# Reading a nanobody interface, change by change

The target is a glycosyl transferase family 3 N-terminal domain-containing protein from Cyanobacteriota, or possibly one domain of it. The site is mostly helical and mixes hydrophobic side chains with polar and charged ones.

Target sequence: MQAPIHLPGSQTPPLETPTDQLIREILAARRITRADQERFMAILLSKTSLGEKEQTQINLLFDALRNGRLRVVD

The binder is a 123-residue nanobody (VHH), starting from this sequence: QVQLQESGGGLVQPGGSLRLSCAASGFTSNTYALNWVRQAPGEGREWVSSIYPVVDYTYYADSVKGRFTIARDNVKNTLYLLMDSLKSDDTAVYYCARLQNDPRNPGIVTISWGQGTQVTVSS

Backbone model:
Amino acid sequence: MQAPIHLPGSQTPPLETPTDQLIREILAARRITRADQERFMAILLSKTSLGEKEQTQINLLFDALRNGRLRVVD
Amino acid sequence: QVQLQESGGGLVQPGGSLRLSCAASGFTSNTYALNWVRQAPGEGREWVSSIYPVVDYTYYADSVKGRFTIARDNVKNTLYLLMDSLKSDDTAVYYCARLQNDPRNPGIVTISWGQGTQVTVSS
């Protein structure tokens, strides 16, 4: 309430859901850990349906894995 | 048409063991992961375990580590969940789930779910 509203900081854009952020970080690093895979699966498979944004991010992740653009590390 | 079918659920006492099976026709080269997920009454779905067929890596939720084992039989196309040291908190409907490329839309990952099998742990 005391902060000026007119200074639009880099507030979280709509693209920064926890799942989207995790996938972006993995793709940017070009590496995926076993812990990342566990965390990703736990989030993904807890859902009853996938939104279009989630579907797009999942496709990018698995395409990168299939094409060898990510190194699987411990 | 359902391509995943679970079986092996039932009533068991605490400390008991159970083996769930999931018959999964056609889980071959397009399959990224095979998974067990459970849902207790009035709760959301909880991931239990996964296996990645190509690299044969297995993963477990913390709540089941050391007690549950995921395995598969490539000849029979069957996924298993071996559950030991069962507790009342393990009571749930257990689903198998398959992550794969959509055969109609290559490059799109889809999730196929079975119908579930009930596991009840009570004294």

All the structures and binding effects described here are computed, not measured. Residues are numbered sequentially along each chain, not by an antibody scheme. Every change is made in the binder, and each design is compared with the parent sequence, meaning the best one so far.

## 1. Asn35Arg

How does Asn35Arg affect binding? Unfavourably: predicted binding suffers. In the parent sequence, Asn35 of CDR1 rests against target Leu45, whereas the arginine design cannot be placed reliably. A long, charged side chain probably fits poorly beside this hydrophobic residue. Asn35 stays.

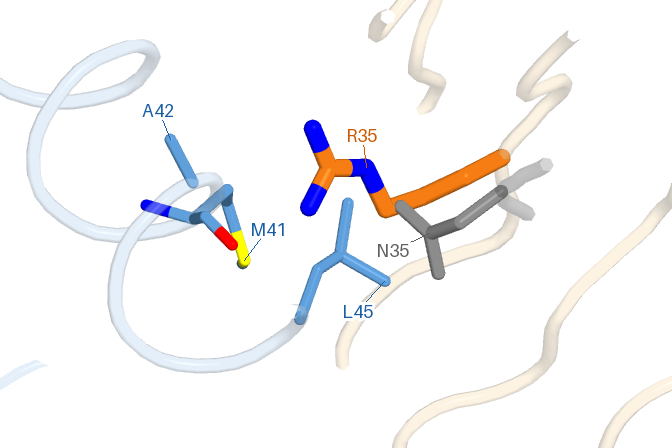
Asn35Arg with target Met41, Ala42 and Leu45, showing the old side chain in gray, the new one in orange and target residues in blue. These views use one predicted model apiece and draw its polar contacts as dashes; a bond that most other predictions lack is treated as absent in the text.

## 2. Tyr32Ser + Tyr59Arg

In which direction does Tyr32Ser + Tyr59Arg push binding? Downward, by prediction. Tyr32 of CDR1 lies against target Phe62 and hydrogen-bonds to target Arg66. Tyr59 of CDR2 meets target Arg34, Gln37 and Glu38, with a hydrogen bond to the glutamine.

The new binding geometry is uncertain. Serine gives up an aromatic surface, and arginine could repel target Arg34, so either change might be responsible. Both tyrosines stay.

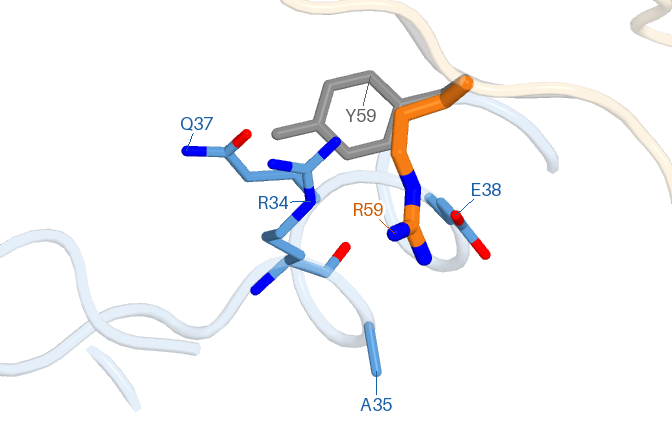
Tyr59Arg, overlaid on the parent's pose, with target Arg34, Gln37 and Glu38.

## 3. Val109Lys

Does Val109Lys make the binder more or less sticky? Less sticky, in the model. Val109 of CDR3 nestles against target Ile58 and Phe62 while its backbone hydrogen-bonds to target Gln55 and Asn59. No dependable pose emerges for lysine, but burying a charge against hydrophobic neighbours would plausibly be costly. The change is dropped.

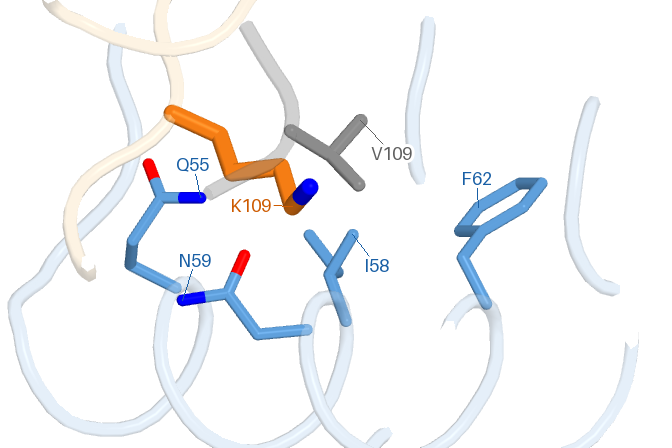
Val109Lys, overlaid on the parent's pose, with target Gln55, Ile58, Asn59 and Phe62.

## 4. Ile111Val

What affinity change is expected for Ile111Val? None to speak of. Ile111 of CDR3 touches target Leu44 and Leu45. Valine is one carbon smaller but still branched and hydrophobic, which may be why it is tolerated, although its own contacts cannot be assigned with confidence. The parent sequence stands.

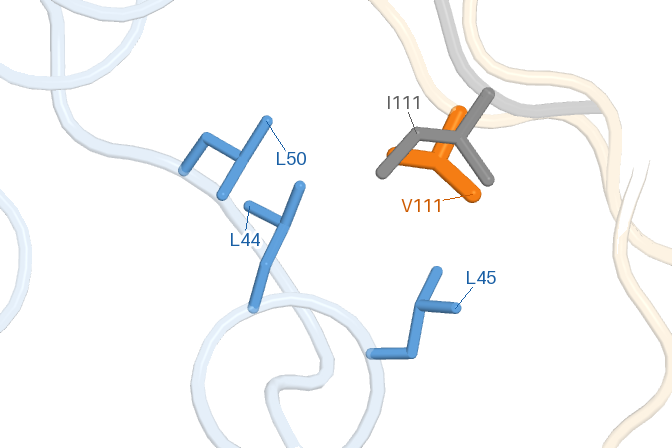
Ile111Val with target Leu44, Leu45 and Leu50.

## 5. Ile108Leu

Is Ile108Leu a gain-of-affinity change? No, predicted affinity is about the same. Isoleucine at this CDR3 position contacts target Asn59, and leucine contacts target Gln55 instead. Trading one polar neighbour for another seems to offer a hydrophobic side chain little. Ile108 stays.

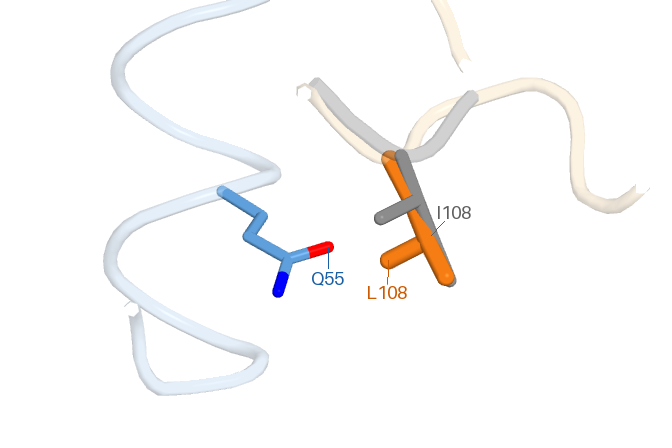
Ile108Leu with target Gln55, the parent binder overlaid on the new pose.

## 6. Asn101Arg

Is Asn101Arg positive, negative or null for affinity? Positive, by prediction. Asn101 of CDR3 hydrogen-bonds to target Arg66. Arginine replaces that bond with a close approach of two positive charges, which does not explain the gain.

Shifts elsewhere may compensate. Binder Tyr32 gains a hydrogen bond to target Asn59, and binder Tyr52 and Val54 reach target Phe62 and Arg66, respectively. Meanwhile, binder Tyr57, Tyr59 and Leu99 lose their respective contacts with target Arg34, Glu38 and Met41. This design becomes the parent sequence.

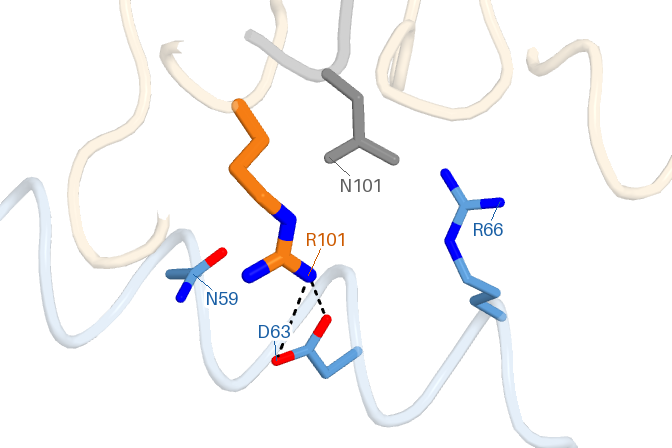
Asn101Arg with target Asn59, Asp63 and Arg66.

## 7. Ile111Leu

How does Ile111Leu affect binding? Favourably: predicted binding improves. In the current parent sequence, Ile111 of CDR3 sits against target Leu44 and Leu50. Leucine only grazes the former, so its own contacts do not account for the result.

Binder Asn35 and Trp47 leave target Leu45 and pick up target Met41 and Gln37, respectively, while binder Arg45 now meets target Leu45. Binder Lys65 also moves away from the like charge of target Arg34. Leucine's different branching may let the interface settle more comfortably. The change is carried forward.

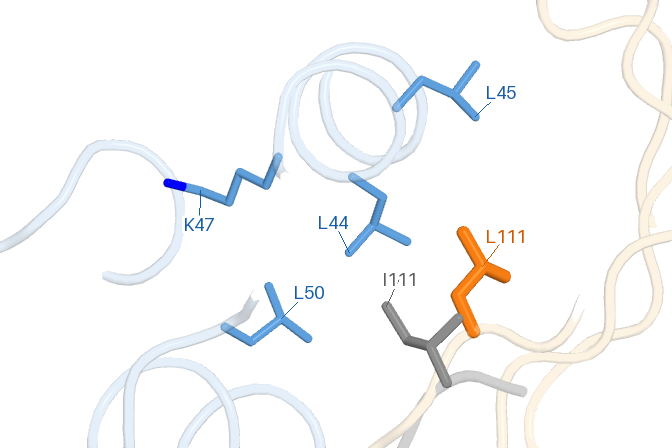
Ile111Leu with target Leu44, Leu45, Lys47 and Leu50.

## 8. Leu99Tyr + Ile108Arg

In which direction does Leu99Tyr + Ile108Arg push binding? Steeply downward, in the model. Within CDR3, Leu99 lies against target Phe40 and Leu44, and Ile108 against target Gln55. The new design has no reliable pose. Tyrosine may be too bulky and polar for the hydrophobic patch, but its effect cannot be separated from that of the added arginine. Neither change is kept.

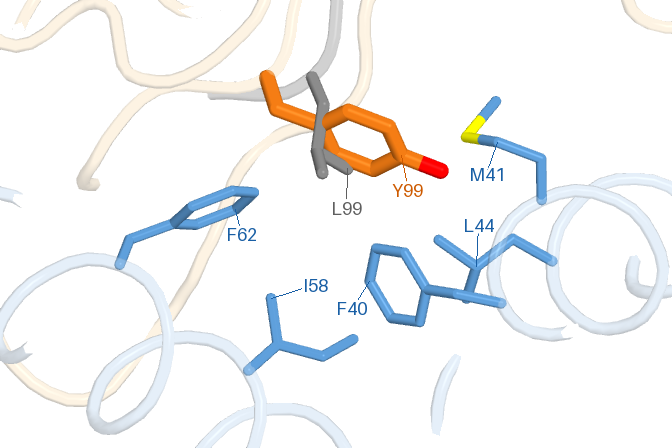
Leu99Tyr with target Phe40, Met41, Leu44, Ile58 and Phe62.

## 9. Val55Ile + Gly107Lys

Does Val55Ile + Gly107Lys make the binder more or less sticky? It is predicted to be about equally sticky. Position 55 of CDR2 trades contact with target Val72 for target Leu65, one hydrophobic partner for another. Position 107 of CDR3 only brushes target Gln55 and Asn59, as either glycine or lysine.

Binder Tyr52 also loses target Ile32, and binder Tyr57 loses target Val73 and a hydrogen bond to the backbone of target Asp74, with no evident net cost. The parent sequence stands.

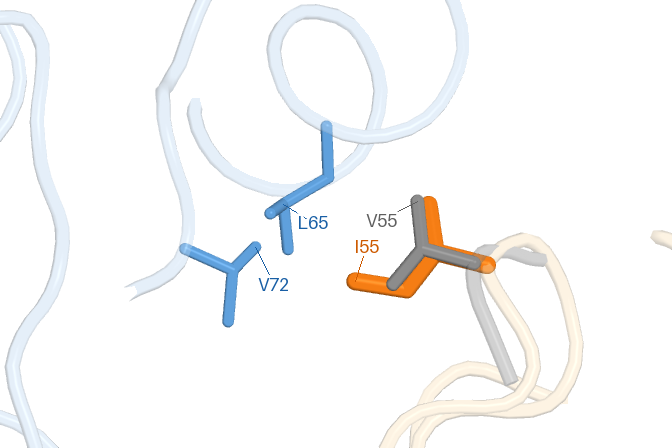
Val55Ile with target Leu65 and Val72.

## 10. Val55Ile + Tyr57Lys

What affinity change is expected for Val55Ile + Tyr57Lys? An increase. In CDR2, Ile55 now spans target Leu65 and Val72, where valine reached only the latter. Binder Tyr57 touched target Val72 and Val73 and hydrogen-bonded to the backbone of target Asp74. Its replacement, lysine, keeps the Val72 contact and forms a salt bridge with that aspartate.

Elsewhere, binder Tyr52 swaps target Ile32 for Met41, binder Ser50 loses a hydrogen bond to target Gln37, and binder Lys65 again nears target Arg34. Broader hydrophobic contact and charge pairing could both help, and neither change is tested alone. Both are carried forward.

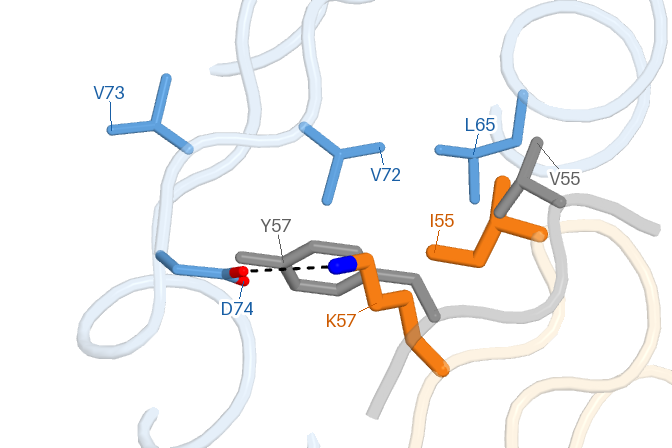
Val55Ile + Tyr57Lys with target Leu65, Val72, Val73 and Asp74.

## 11. Tyr59Gly

Is Tyr59Gly a gain-of-affinity change? No, it greatly reduces predicted affinity. The ring of Tyr59 in CDR2 lies against target Arg34 and Gln37, whereas glycine makes no lasting contact. The backbone of neighbouring binder Tyr60 also loses its hydrogen bond to target Arg34. The ring probably both supplies contact surface and steadies this stretch of the binder. Tyr59 stays.

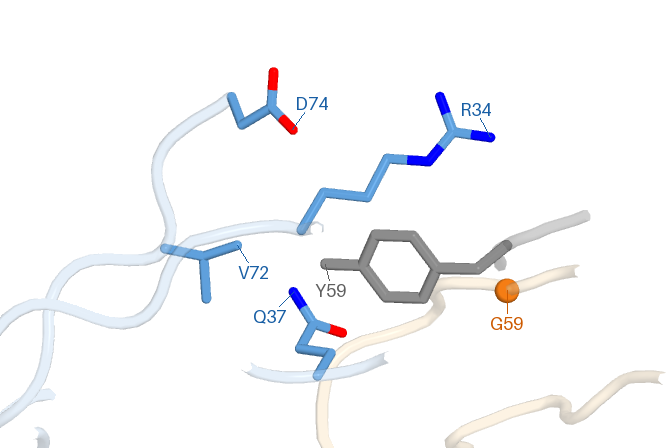
Tyr59Gly with target Arg34, Gln37, Val72 and Asp74.

## 12. Tyr32Phe + Tyr52His

Is Tyr32Phe + Tyr52His positive, negative or null for affinity? Strongly negative, by prediction. In CDR1, Phe32 still touches target Phe62, but it loses target Ile58 and, lacking a hydroxyl, the hydrogen bond to target Asn59. In CDR2, Tyr52 contacts target Gln37, Met41 and Phe62 and hydrogen-bonds to the glutamine, while the smaller histidine merely skims the first two.

Each position thus loses both packing and a polar bond, and the cost cannot be assigned to just one. Both changes are dropped.

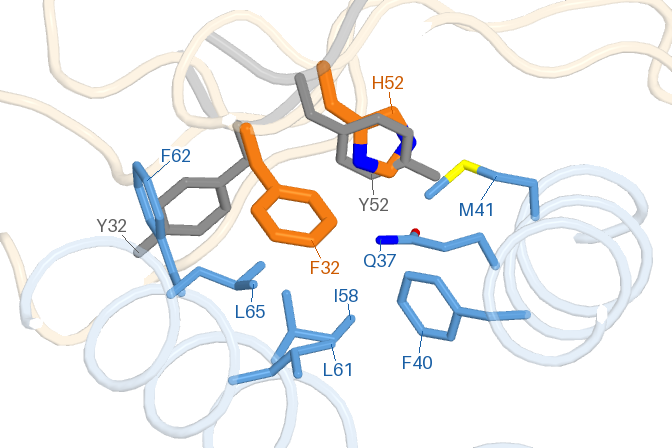
Tyr32Phe + Tyr52His with target residues including Gln37, Met41, Ile58 and Phe62.

## 13. Val109Leu

How does Val109Leu affect binding? Very unfavourably: predicted binding falls sharply. Leucine keeps this CDR3 position's contacts with target Leu50, Gln55 and Ile58, retains the backbone hydrogen bond to the glutamine, and adds target Asn59. These local contacts do not explain the loss.

Farther away, binder Arg101 gains a hydrogen bond to target Asn59, but binder Asn35, Lys57 and Tyr60 lose their respective packing, salt bridge and hydrogen bond with target Met41, Asp74 and Arg34. The longer side chain may nudge the whole binder out of position. Val109 stays.

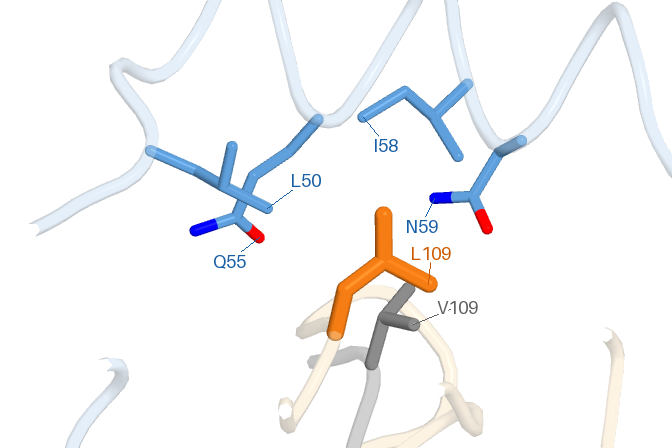
Val109Leu with target Leu50, Gln55, Ile58 and Asn59.

## 14. Lys57Arg

In which direction does Lys57Arg push binding? Neither way: predicted binding roughly stays put. Both residues at this CDR2 position rest on target Val72 and form a salt bridge with target Asp74, suggesting that either long, positive side chain serves. The parent sequence keeps lysine.

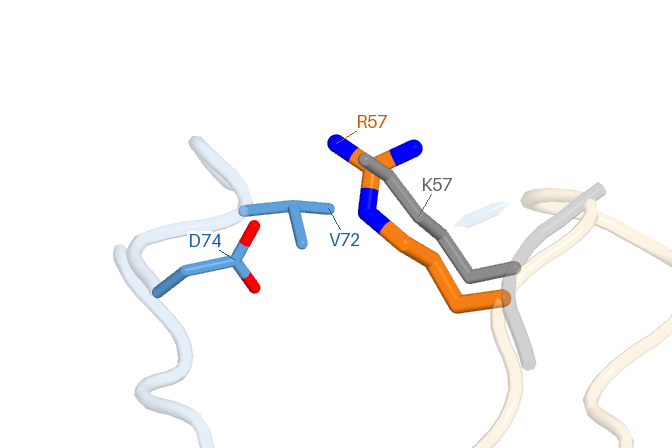
Lys57Arg with target Val72 and Asp74.

## 15. Gly107Leu + Val109Tyr

Does Gly107Leu + Val109Tyr make the binder more or less sticky? Far less sticky, in the model. In CDR3, Gly107 lightly touches target Gln55 and Asn59, while Val109 fits among target Leu50, Gln55 and Ile58. The new design cannot be positioned with confidence. Crowding by tyrosine would agree with the results for lysine and leucine at binder position 109, but replacing the flexible glycine could also matter. Neither change is kept.

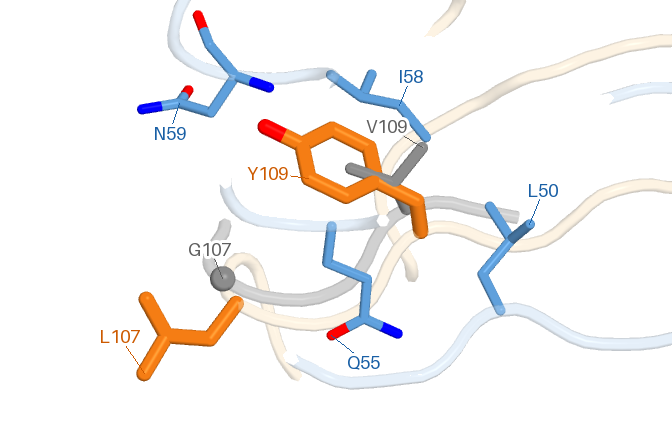
Gly107Leu + Val109Tyr with target Leu50, Gln55, Ile58 and Asn59.

## 16. Tyr52Lys

What affinity change is expected for Tyr52Lys? A large decrease. Tyr52 of CDR2 offers a ring to target Met41 and Phe62 and a hydrogen bond to target Gln37. Lysine's placement is uncertain, but a flexible, charged chain is probably a poor substitute on this largely hydrophobic surface. Tyr52 stays.

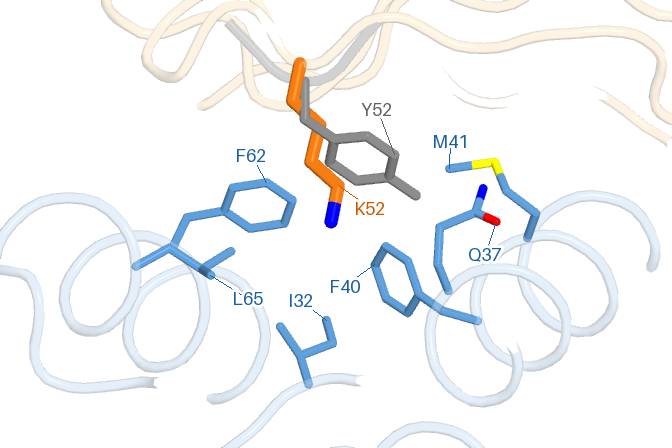
Tyr52Lys, overlaid on the parent's pose, with target residues including Gln37, Met41 and Phe62.

## 17. Ile55Leu

Is Ile55Leu a gain-of-affinity change? No, it reduces predicted affinity. Ile55 of CDR2 touches both target Leu65 and Val72, while leucine reaches only the former. The two side chains are isomers, so the difference probably comes from shape. Ile55 stays.

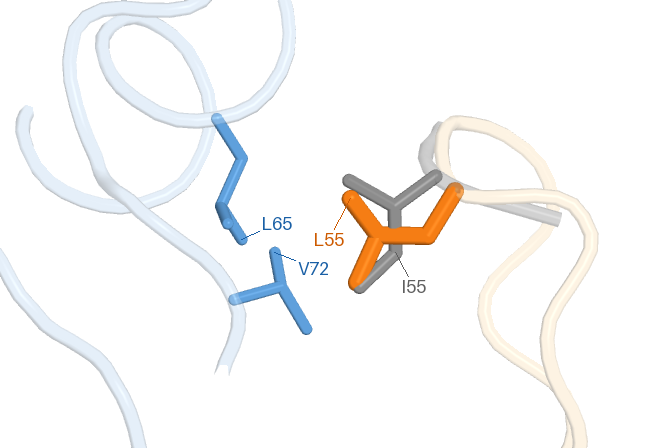
Ile55Leu with target Leu65 and Val72.

## 18. Asn35Thr + Pro106Ser

Is Asn35Thr + Pro106Ser positive, negative or null for affinity? Negative, by prediction. Position 35 of CDR1 still touches target Met41, and the backbone at position 106 of CDR3 still hydrogen-bonds to target Asn59, so the contacts leave the loss unexplained. Removing proline might loosen the loop, or threonine's branching might fit less well. The parent sequence stands.

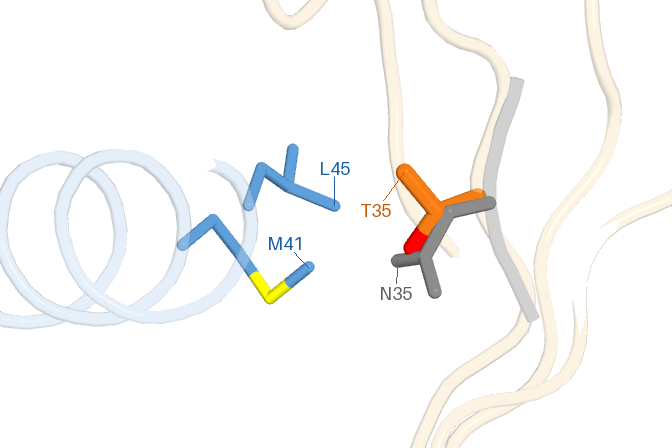
Asn35Thr with target Met41 and Leu45.

## The resulting design

The best design overall is design 10, which carries Val55Ile + Tyr57Lys + Asn101Arg + Ile111Leu relative to the start. It is predicted to bind far better than the starting sequence, and its interface is modelled with confidence. In that model, binder Arg101 forms a salt bridge with target Asp63, which may offset its closeness to target Arg66.

Final sequence: QVQLQESGGGLVQPGGSLRLSCAASGFTSNTYALNWVRQAPGEGREWVSSIYPVIDKTYYADSVKGRFTIARDNVKNTLYLLMDSLKSDDTAVYYCARLQRDPRNPGIVTLSWGQGTQVTVSS

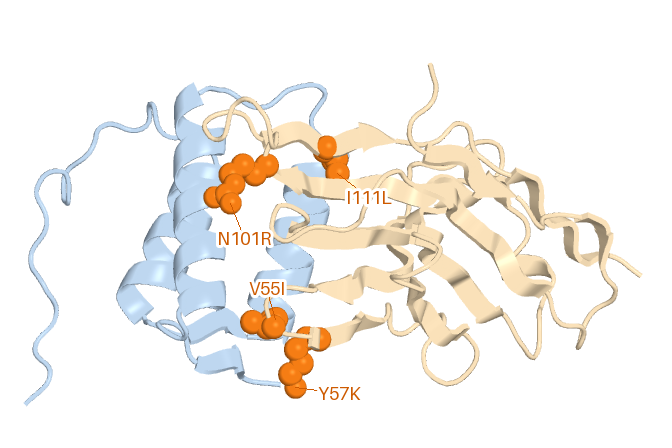
The final complex, with the target in pale blue, the binder in pale orange and side chains that differ from the start as orange spheres.

## What this target wants from a binder

The predictions favour tyrosines at binder positions 32, 52 and 59. Their rings cover the helical surface around target Arg34, Met41, Ile58 and Phe62, and the first two hydrogen-bond to target Asn59 and Gln37. They also favour closely fitted aliphatic side chains: valine at binder position 109 beside target Leu50 and Ile58, leucines at 99 and 111 beside target Leu44, and isoleucine at 55 across target Leu65 and Val72. Binder framework residues Val37, Trp47 and Trp113 cover target Leu45, although no design varies them.

Positive charge is favoured where it has an acidic partner: lysine or arginine at binder position 57 for target Asp74, and arginine at 101 for target Asp63. The predictions argue against positive charge at binder positions 35, 52 and 109, against removing the ring at 59, and against enlarging Val109. Even exchanging isoleucine for leucine deserves care, since it improves predicted binding at position 111 and weakens it at 55.